The target is a bacterial DUF7716 domain-containing protein, and the sequence here may be just one domain of it.

Target sequence: MKLRDVLLKSEELDENDVVFAMKPWSLETEAKVVSFAPGDFVPRFLQDDLFEYFLEAPLIADIRSQITDEGGDPEEVLRILLYYAENDAFLQR

The site is mostly helical, with a short loop running through it. It mixes nonpolar side chains, such as Ile63, Ile67 and Ile80, with charged ones, such as Glu70, Glu76 and Arg79. The binder is a nanobody, numbered sequentially along its chain, and all three of its CDR loops reach the site.

Starting binder: QVQLVESGGGLVQPGGSLRLSCAASGFDGNILVRGWYRQAPGKQRELVARFVLGDYTVYADSVKGRFTISGDNAKNTVYLQMNSLKPEDTAVYYCNALIGDYDSPRPLTSYWGQGTQVTVSS

Structure prediction before any mutation:
């Protein structure tokens, strides 16, 4: 499934869902959605080592809501999500 | 602290051109989404242009074809080239940035500049 399609349907994600995507990241890369129980360890890579942690569903929802509330269109949301993940913004210290 | 500084406003005749600049400082390398809004007296603030990662832009219908937004990430600066200016473009122009903030309960925080006046009059 394309990352674009996963993110466009992000309202269908469960709060425990995590998106993984194949590097190099683009909106056209392959992605997988995996659910984890609360408190579970979320790995950086899936067992096949092809899919890397992209973003979790609550963070995707928060960013989508903020951009939409400020008048952003869906394409803007997708590109901001990609940039946010690539720049690892909430892990910068 | 995050600061946005606009410049380039002024008085110009109809059909003239201006170039606005917005320089951002005081952040620690978080995401920046920069754009321009404007507010005329007695009207609500409206979108002029937004710039997302250099390859996706959004323009208000009233400025399409006349205004061009661009950026220089190395300087943390966003530009608005305004050509073929009309009296209805008269407004205070505000720069906006959207920055990741790990000290905030929200993943992104919106910042605004103080504005720069653009006046188009004969």
């Amino acid at each position: 499934m394309k990352l674009r399609d996963v993110l466009l349907k992000s309202e269908e994600l469960d709060e425990n869902d995590v998106v993984f995507a194949m590097k190099p990241w683009s909106l056209e890369t392959e992605a997988k959605v995996v659910s984890f129980a609360p408190g579970d360890f979320v790995p950086r890579f899936l067992q096949d080592d092809l899919f890397e942690y992209f973003l979790e569903a609550p963070l995707i929802a928060d960013i989508r809501s903020q951009i939409t509330d400020e008048g952003g269109d869906p394409e803007e949301v997708l590109r901001i999500l990609l940039y946010y993940a690539e720049n690892d913004a909430f892990l910068q210290r | 602290q995050v600061q946005l500084v606009e410049s380039g406003g002024g008085l110009v005749q109809p059909g003239g051109s201006l170039r606005l600049s917005c320089a951002a400082s005081g952040f620690d390398g978080n995401i920046l989404v920069r754009g321009w809004y404007r507010q005329a007296p007695g009207k609500q603030r409206e979108l002029v242009a937004r710039f997302v990662l250099g390859d996706y832009t959004v323009y208000a219908d009233s400025v399409k074809g006349r205004f061009t937004i661009s950026g220089d990430n190395a300087k943390n600066t966003v530009y608005l080239q305004m050509n073929s200016l009309k009296p209805e473009d008269t407004a205070v122009y505000y720069c906006n940035a959207l920055i990741g903030d790990y000290d905030s309960p929200r993943p992104l925080t919106s910042y605004w500049g103080q504005g720069t006046q653009v006046t188009v009059s004969s």

Each variant swaps binder residues in the template, meaning the best design so far. Every structure here, and every gain, loss or tie in binding, is a computational estimate, not a measurement.

## Variant 1: CDR2 and position 98

The swaps are Arg50Gly/Val52Asp/Leu98Asn. Arg50 forms a salt bridge with the target's Glu76 and a hydrogen bond to its Gly71 backbone. Val52 rests on target Glu76 and Arg79, while Leu98 grazes Ile67 and Glu70.

The predicted hold is much looser, with no reliable pose from which to read new contacts. Removing a positive charge and adding a negative one beside target Glu76 probably hurts.

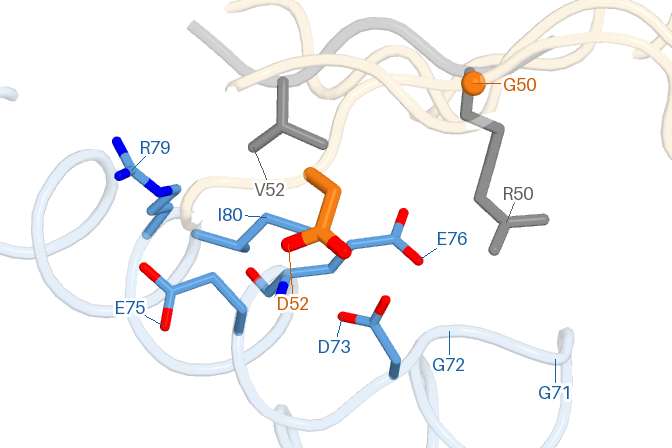
Val52Asp and Arg50Gly near target Glu76 and Arg79, with old side chains in gray, new ones in orange and target residues in blue. In every panel, a dashed line is a polar contact in that particular model; the description keeps to bonds found in a majority of the models.

## Variant 2: a charge in CDR1

Asp28Asn neutralizes a residue with no steady target contact. The modeled complex suggests tighter binding, and this becomes the template.

Asn28 makes no steady contact either, but other residues shift. Binder Leu32 gains target Ile80, and binder Tyr37 and Arg50 hydrogen-bond to the target's Glu70 backbone. Arg50 lets go of Gly71, Val52 of Arg79 and Val58 of Glu76. Shedding negative charge may suit this acidic target, though that effect would be indirect.

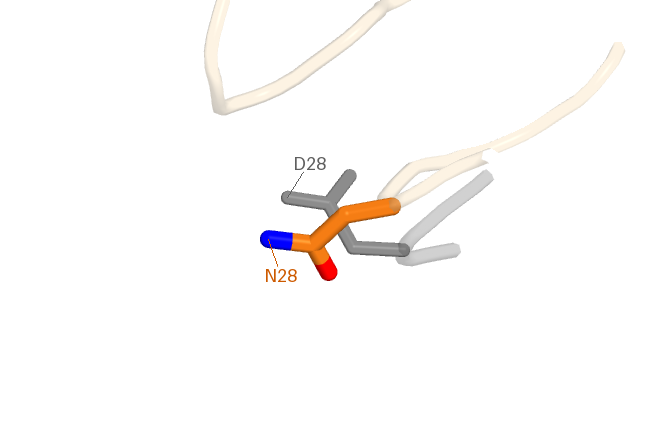
Asp28Asn, with no target residue close enough to be drawn.

## Variant 3: position 109

Next is Thr109Tyr, where the threonine only brushes target Gln66. Binding drops sharply, per the model, and the pose becomes uncertain. So light a contact does not explain the loss; perhaps the large ring disturbs CDR3.

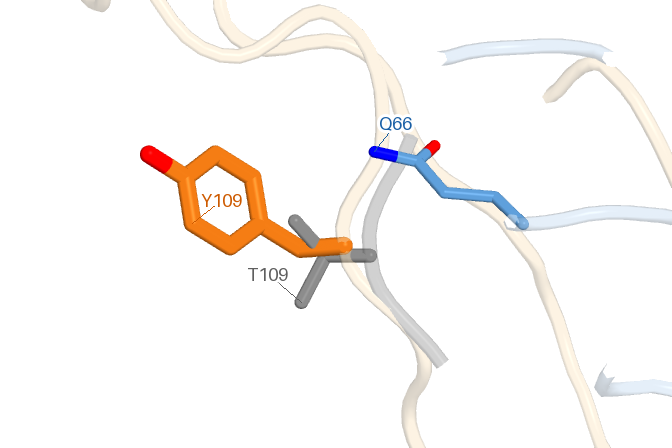
Thr109Tyr beside target Gln66.

## Variant 4: a swap in each loop

In Leu32Ser/Asp55Tyr/Arg106Leu, Leu32 starts out against target Ile80 and Tyr83. Asp55 and Arg106 form salt bridges with target Arg79 and Asp62, respectively.

The computed grip is far weaker, and no dependable complex emerges. Giving up both charge pairs along with a nonpolar contact is a plausible cause.

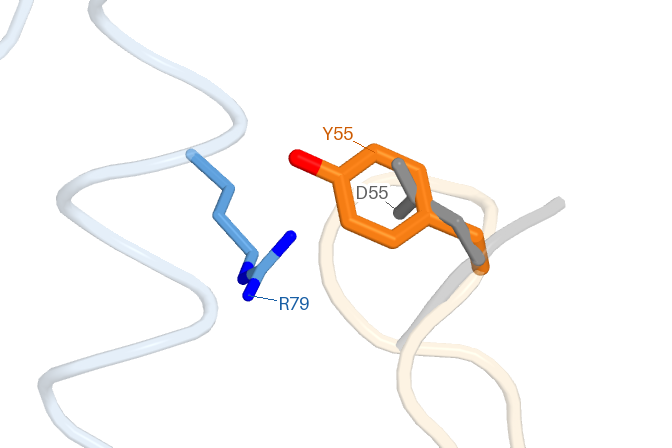
Asp55Tyr beside target Arg79.

## Variant 5: positions 56, 107 and 110

Tyr56Arg/Pro107Leu/Ser110Thr changes CDR2 and CDR3. Tyr56 hydrogen-bonds to target Asp73 and also lies across Glu75, Glu76 and Arg79. Pro107 sits against target Leu59, Asp62, Ile63 and Tyr84, and Ser110 hydrogen-bonds to target Glu70.

Modeling suggests much weaker binding, without a clear pose. Arginine may be a poor substitute for the broad tyrosine ring, even among acids, but the other swaps could share the blame.

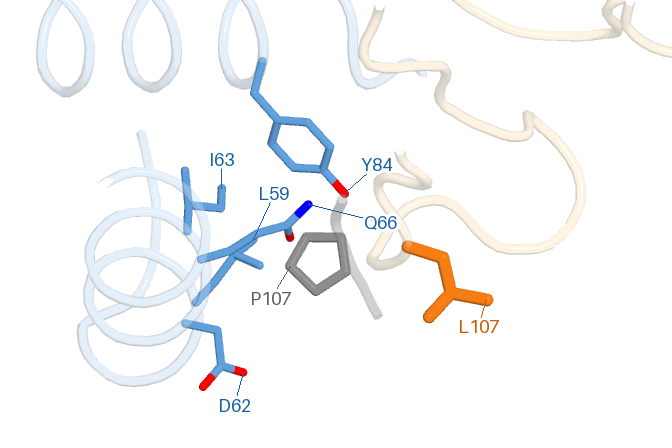
Pro107Leu among target Leu59, Asp62, Ile63 and Tyr84.

## Variant 6: positions 55, 107 and 109

Asp55Gln/Pro107Arg/Thr109Ser alters the partner of target Arg79, the proline against target Ile63 and Tyr84, and the threonine near target Gln66.

Predicted binding falls steeply, and the binder cannot be placed with confidence. Glutamine has no charge to pair with Arg79, which makes it one suspect among the three.

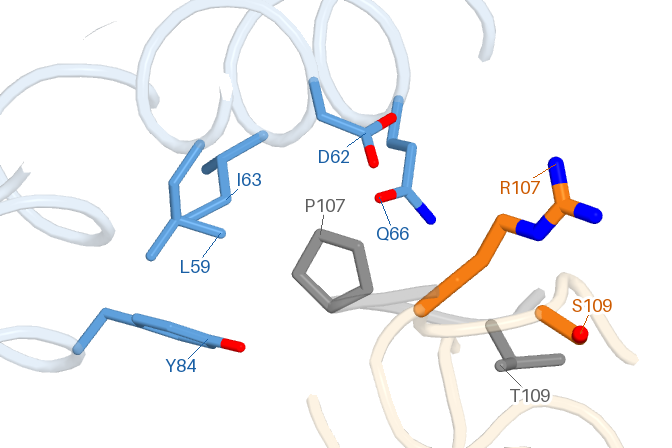
Pro107Arg and Thr109Ser near target Asp62, Ile63, Gln66 and Tyr84.

## Variant 7: like for like

Leu53Phe/Arg106Lys/Leu108Ile keeps each residue's general chemistry. Leu53 nestles against target Arg79, Ile80 and Tyr83, and Arg106 pairs with target Asp62. Leu108 touches target Gln66 and Ile67, hydrogen-bonding to Gln66 through its backbone.

The expected hold is far looser, and the pose is unresolved. Shape may matter here, since phenylalanine is bulkier than leucine and isoleucine branches closer to the backbone.

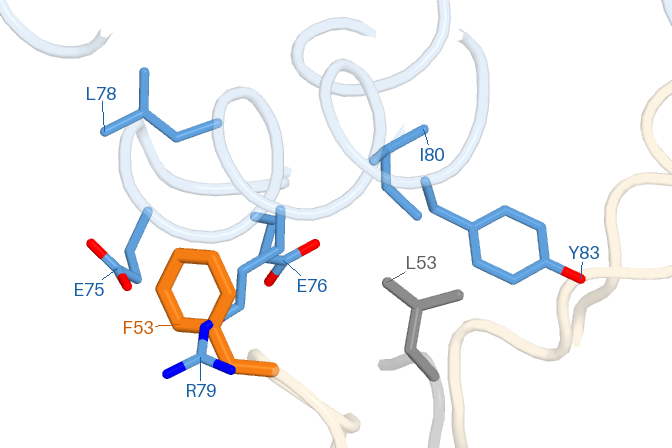
Leu53Phe near target Arg79, Ile80 and Tyr83.

## Variant 8: positions 30, 52 and 56

In Asn30Ser/Val52Phe/Tyr56Asp, Asn30 initially skims target Tyr83, Val52 meets target Glu76 and Ile80, and Tyr56 covers the target patch around Asp73.

The model points to a large loss and offers no trustworthy complex. Asp56 would bring negative charge to an acidic patch, and Phe52 may crowd the space valine fills.

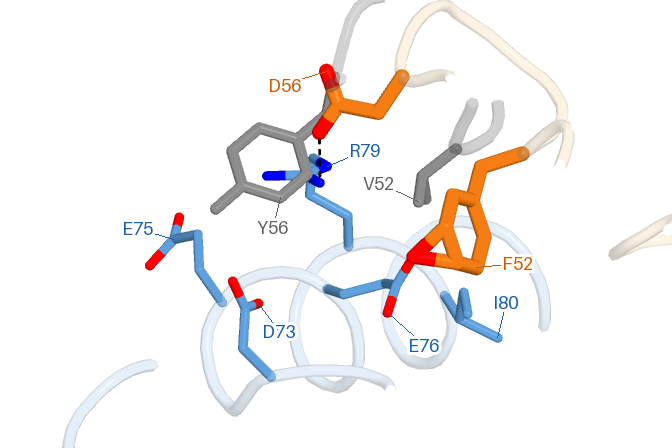
Tyr56Asp and Val52Phe near target Asp73, Glu75, Glu76, Arg79 and Ile80.

## Variant 9: CDR1 and position 98

Asn30Ala/Leu32Met/Leu98Tyr replaces the leucine on target Ile80 and Tyr83, plus two marginal contacts: Asn30 with target Tyr83, and Leu98 with target Gln66 and Ile67.

Binding drops heavily in the prediction, leaving the placement in doubt. Methionine keeps position 32 nonpolar, so the old contacts offer no obvious explanation.

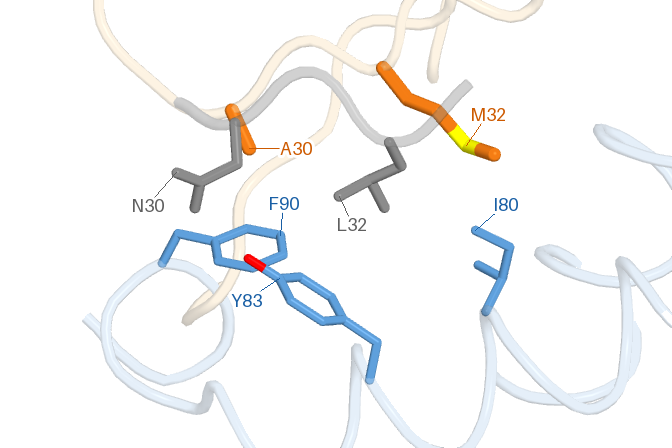
Asn30Ala and Leu32Met near target Ile80, Tyr83 and Phe90.

## Variant 10: positions 56, 58 and 98

Tyr56Lys/Val58Asp/Leu98Tyr changes the ring over target Asp73 and Glu76, a valine just reaching Asp73, and the leucine near target Gln66 and Ile67.

The predicted hold is much weaker, with no credible pose. The ring at 56 is gone again, and Asp58 could repel target Asp73. Tyr98 has now appeared in two losses, though never alone.

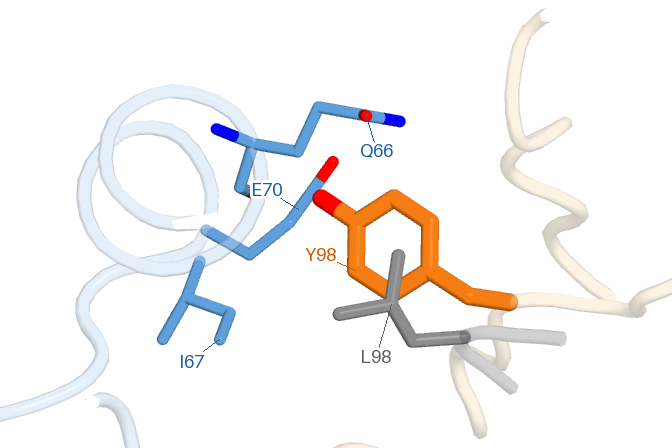
Leu98Tyr near target Gln66, Ile67 and Glu70.

## Variant 11: positions 33, 56 and 106

The swaps are Val33His/Tyr56Gln/Arg106Thr. Val33 leans on target Ile80, Tyr56 spans target Asp73 to Arg79, and Arg106 pairs with target Asp62.

Modeling suggests far poorer binding and cannot settle the complex. Positive, negative and neutral replacements for Tyr56 have all accompanied losses, hinting that the ring itself matters.

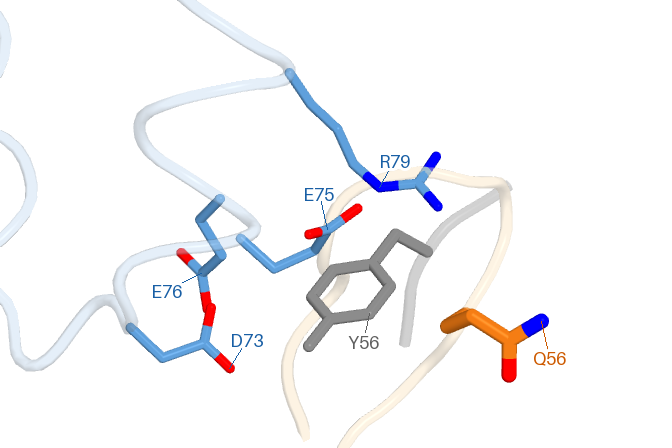
Tyr56Gln near target Asp73, Glu75, Glu76 and Arg79.

## Variant 12: positions 32, 50 and 108

Leu32Val/Arg50His/Leu108Asn trims the leucine on target Ile80 and Tyr83 and makes the one on target Gln66 and Ile67 polar. It also replaces the arginine linking target Glu76 and the Glu70 backbone.

Computed binding falls a long way, and no firm pose remains. Histidine, shorter and mostly uncharged, probably cannot do arginine's job, and nonpolar surface shrinks too.

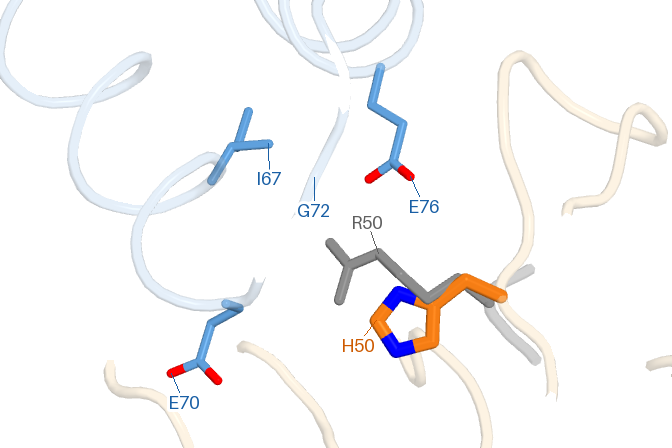
Arg50His near target Glu70, Gly72 and Glu76.

## Variant 13: positions 32, 34 and 107

In Leu32Tyr/Arg34Met/Pro107Arg, Leu32 starts on target Ile80 and Tyr83, and Arg34 has no steady partner. Pro107 touches target Leu59, Asp62, Ile63 and Tyr84.

The predicted hold is much tighter, and all three swaps enter the template. Tyr32 keeps the leucine's contacts, adds target Tyr84 and hydrogen-bonds to target Asp88. Binder Asn30 now engages Tyr83 and Asp88, and Arg50 gains a salt bridge with target Glu70. Binder Val33 leaves Ile80, and Tyr102 leaves target Phe90 and Arg93.

Neither Met34 nor Arg107 touches the target steadily, so Tyr32 is the likeliest contributor, though it is not isolated here. Pro107Arg, also present in variant 6, is evidently tolerable in this company.

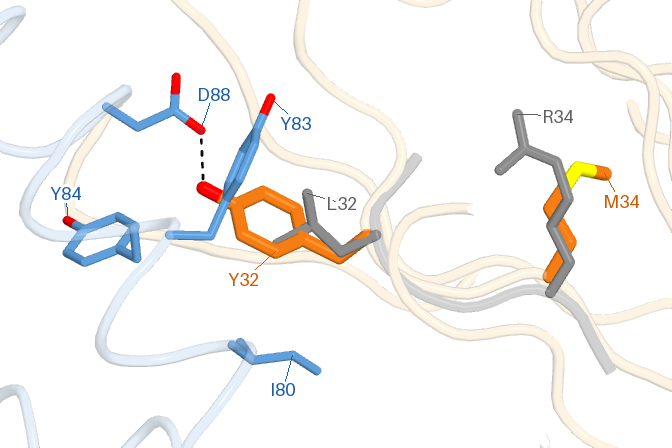
Leu32Tyr and Arg34Met with target Ile80, Tyr83, Tyr84 and Asp88.

## Variant 14: positions 32, 106 and 110

Tyr32Ser/Arg106Thr/Ser110Tyr changes the new tyrosine between target Ile80 and Asp88, the arginine now paired with target Glu56, and the serine bonded to target Glu70.

The modeled binding is far weaker, with no convincing pose. Ser32 keeps a hydroxyl but probably lacks the reach and surface of tyrosine, and Tyr110 may be too large for its spot.

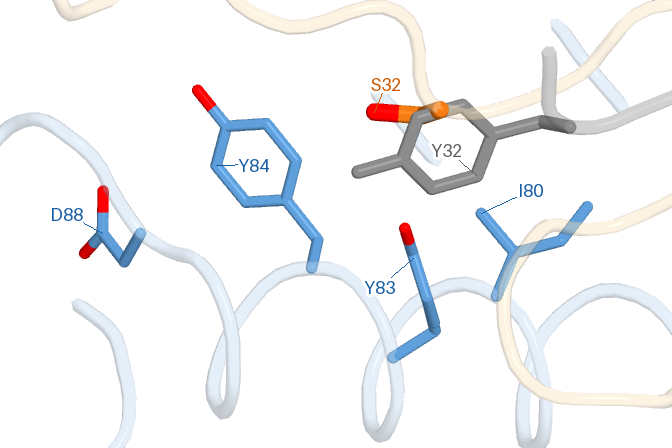
Tyr32Ser near target Ile80, Tyr83, Tyr84 and Asp88.

## Variant 15: two leucines and a tyrosine

Next comes Leu53Ser/Tyr102Phe/Leu108Tyr. Leu53 lies on target Arg79, Ile80 and Tyr83, and Tyr102 on target Leu91. Leu108 now sits against target Ile63 and Tyr84, keeping its backbone bond to Gln66.

Binding drops sharply, per the model, and the arrangement is unclear. Serine likely leaves a gap at 53, while tyrosine may overfill 108.

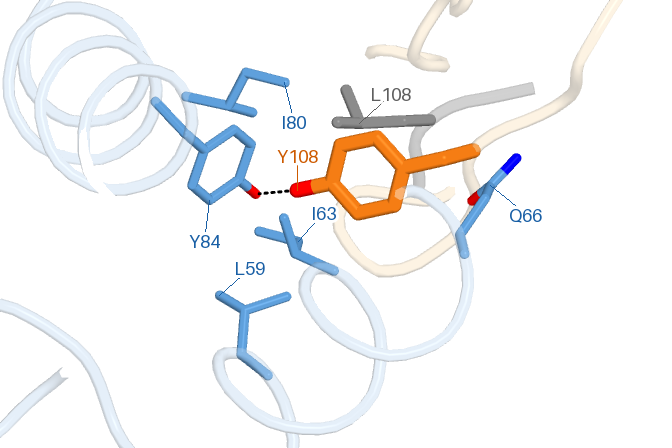
Leu108Tyr near target Ile63, Gln66 and Tyr84.

## Variant 16: positions 53, 58 and 103

Leu53Asn/Val58Ile/Asp103Thr again changes the leucine on target Arg79, Ile80 and Tyr83. Val58 only grazes target Asp73 and Glu76, as Asp103 does target Arg93.

The predicted hold is looser. Ile58 gains contact with target Gly72, Asp73 and Glu76, but Asn53 merely brushes Tyr83 and Thr103 has no steady partner. The lost nonpolar packing at 53 probably outweighs anything gained at 58.

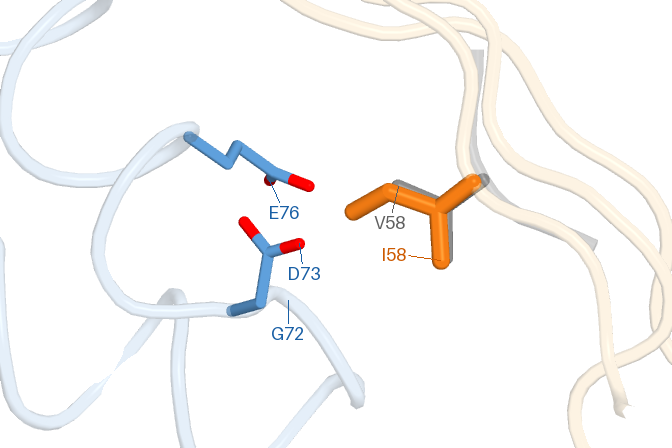
Val58Ile beside target Gly72, Asp73 and Glu76.

## Variant 17: the middle of CDR3

In Gly100Ala/Asp101Val/Pro105Ile, the first two residues start without steady contacts. Pro105 touches target Leu91 and Gln92, and its backbone hydrogen-bonds to target Tyr84.

The modeled complex suggests tighter binding, making this the template. Ala100 rests on target Asp88, Val101 stays clear, and Ile105 only skims Tyr84. Binder Arg106 takes over the backbone bond to Tyr84 and trades target Glu56 for Asp88. Binder Tyr32 also packs against Asp88, while Tyr102 loses Leu91. The loop seems to resettle around Asp88, perhaps helped by shedding a negative charge, but no single swap can be credited.

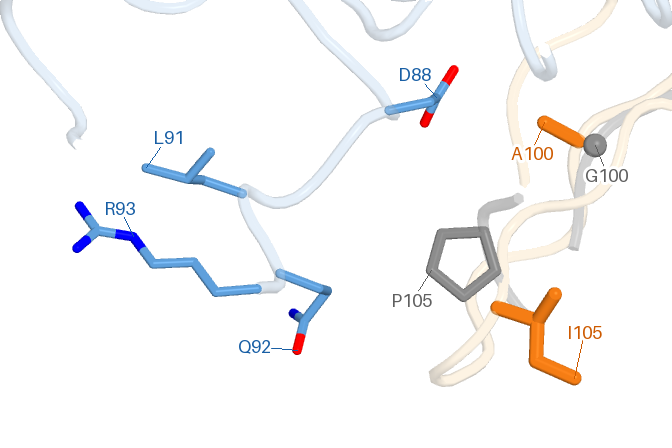
Pro105Ile and Gly100Ala near target Asp88, Leu91, Gln92 and Arg93.

## Variant 18: position 32 alone

Tyr32Leu restores the original residue in place of a ring that touches target Ile80, Tyr83 and Tyr84 and hydrogen-bonds to Asp88. Predicted binding drops.

Leu32 reaches only Ile80 and Tyr83. Binder Asn30 loses Tyr83 and Asp88, and Arg106 no longer packs against Asp88, although Tyr102 picks up target Phe90. This single swap shows that the model prefers tyrosine here, probably because it both reaches Asp88 and supports neighboring contacts.

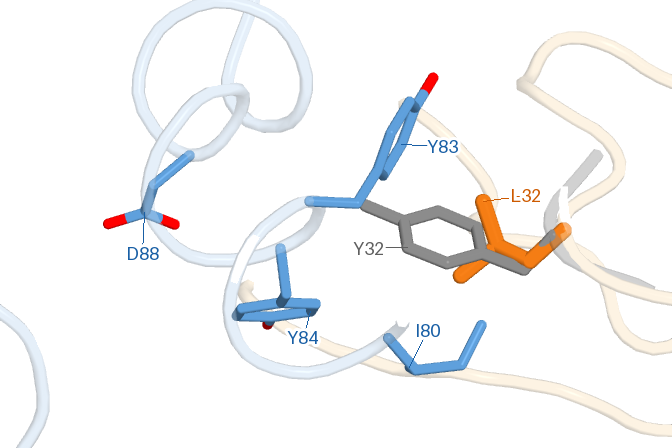
Tyr32Leu with target Ile80, Tyr83, Tyr84 and Asp88.

## Variant 19: positions 32, 53 and 105

Tyr32Trp/Leu53Gln/Ile105Val changes the tyrosine bonded to target Asp88, the leucine sharing target Ile80 and Tyr83 with it, and the isoleucine near target Tyr84.

The computed hold is far looser, with no reliable pose. Tryptophan is bulkier and lacks the hydroxyl, and glutamine puts a polar group on a nonpolar patch; either could be responsible.

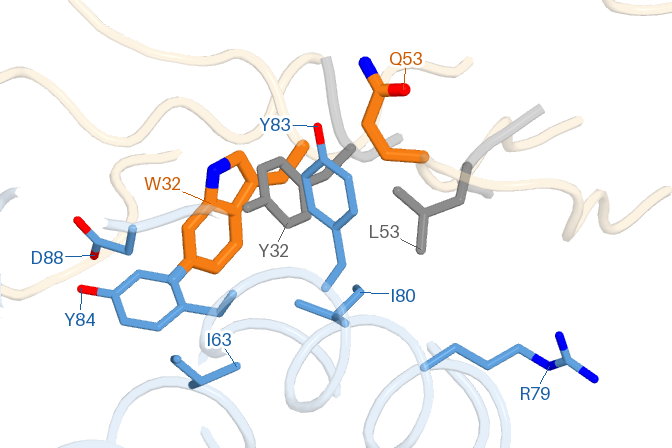
Tyr32Trp and Leu53Gln near target Arg79, Ile80, Tyr83, Tyr84 and Asp88.

## What this target wants

The best design is variant 17, carrying Asp28Asn/Leu32Tyr/Arg34Met/Gly100Ala/Asp101Val/Pro105Ile/Pro107Arg. It is predicted to bind far better than the start, with a confidently modeled interface.

Final binder: QVQLVESGGGLVQPGGSLRLSCAASGFNGNIYVMGWYRQAPGKQRELVARFVLGDYTVYADSVKGRFTISGDNAKNTVYLQMNSLKPEDTAVYYCNALIAVYDSIRRLTSYWGQGTQVTVSS

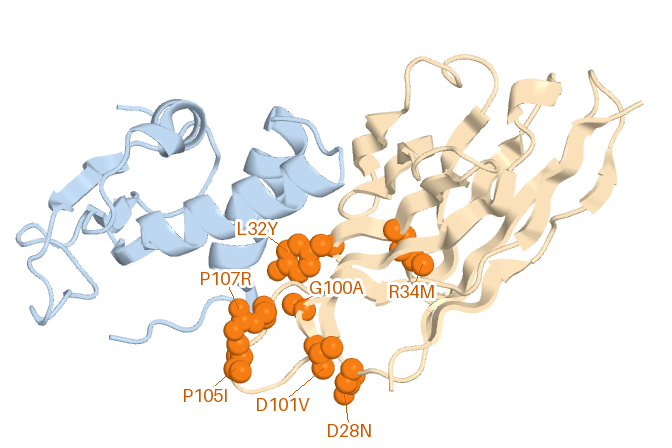
The whole final complex, with the target in pale blue, the binder in pale orange and side chains changed from the start as orange spheres.

The predictions favor nonpolar cover for the target's Ile80, Tyr83 and Tyr84, with polar partners around it. The clearest preference is tyrosine at binder position 32, which lies against all three and hydrogen-bonds to target Asp88. Binder Asn30, Ala100 and Arg106 gather around that same acid. Medium-sized nonpolar residues complete the cover: Val52 and Leu53 on target Ile80, and Leu108 on target Ile63 and Tyr84.

Around the target's short loop, they favor matched charges and hydrogen bonds. Binder Arg50 pairs with target Glu70 and Glu76, Asp55 pairs with target Arg79, and Tyr56 lays its ring over target Asp73 and its neighbors. Binder Ser110 and framework Tyr37 also bond to Glu70, while framework Leu47 touches target Gly71. Support for keeping these comes from modeled contacts and grouped swaps, so it is less direct.

The predictions argue against acids facing the target's acidic patch, polar residues at binder position 53, broken salt bridges and a tyrosine at 109. A residue that hardly touches the target is not automatically free to change: position 109 barely makes contact and 28 has no steady partner, yet a single swap at each moves the predicted binding.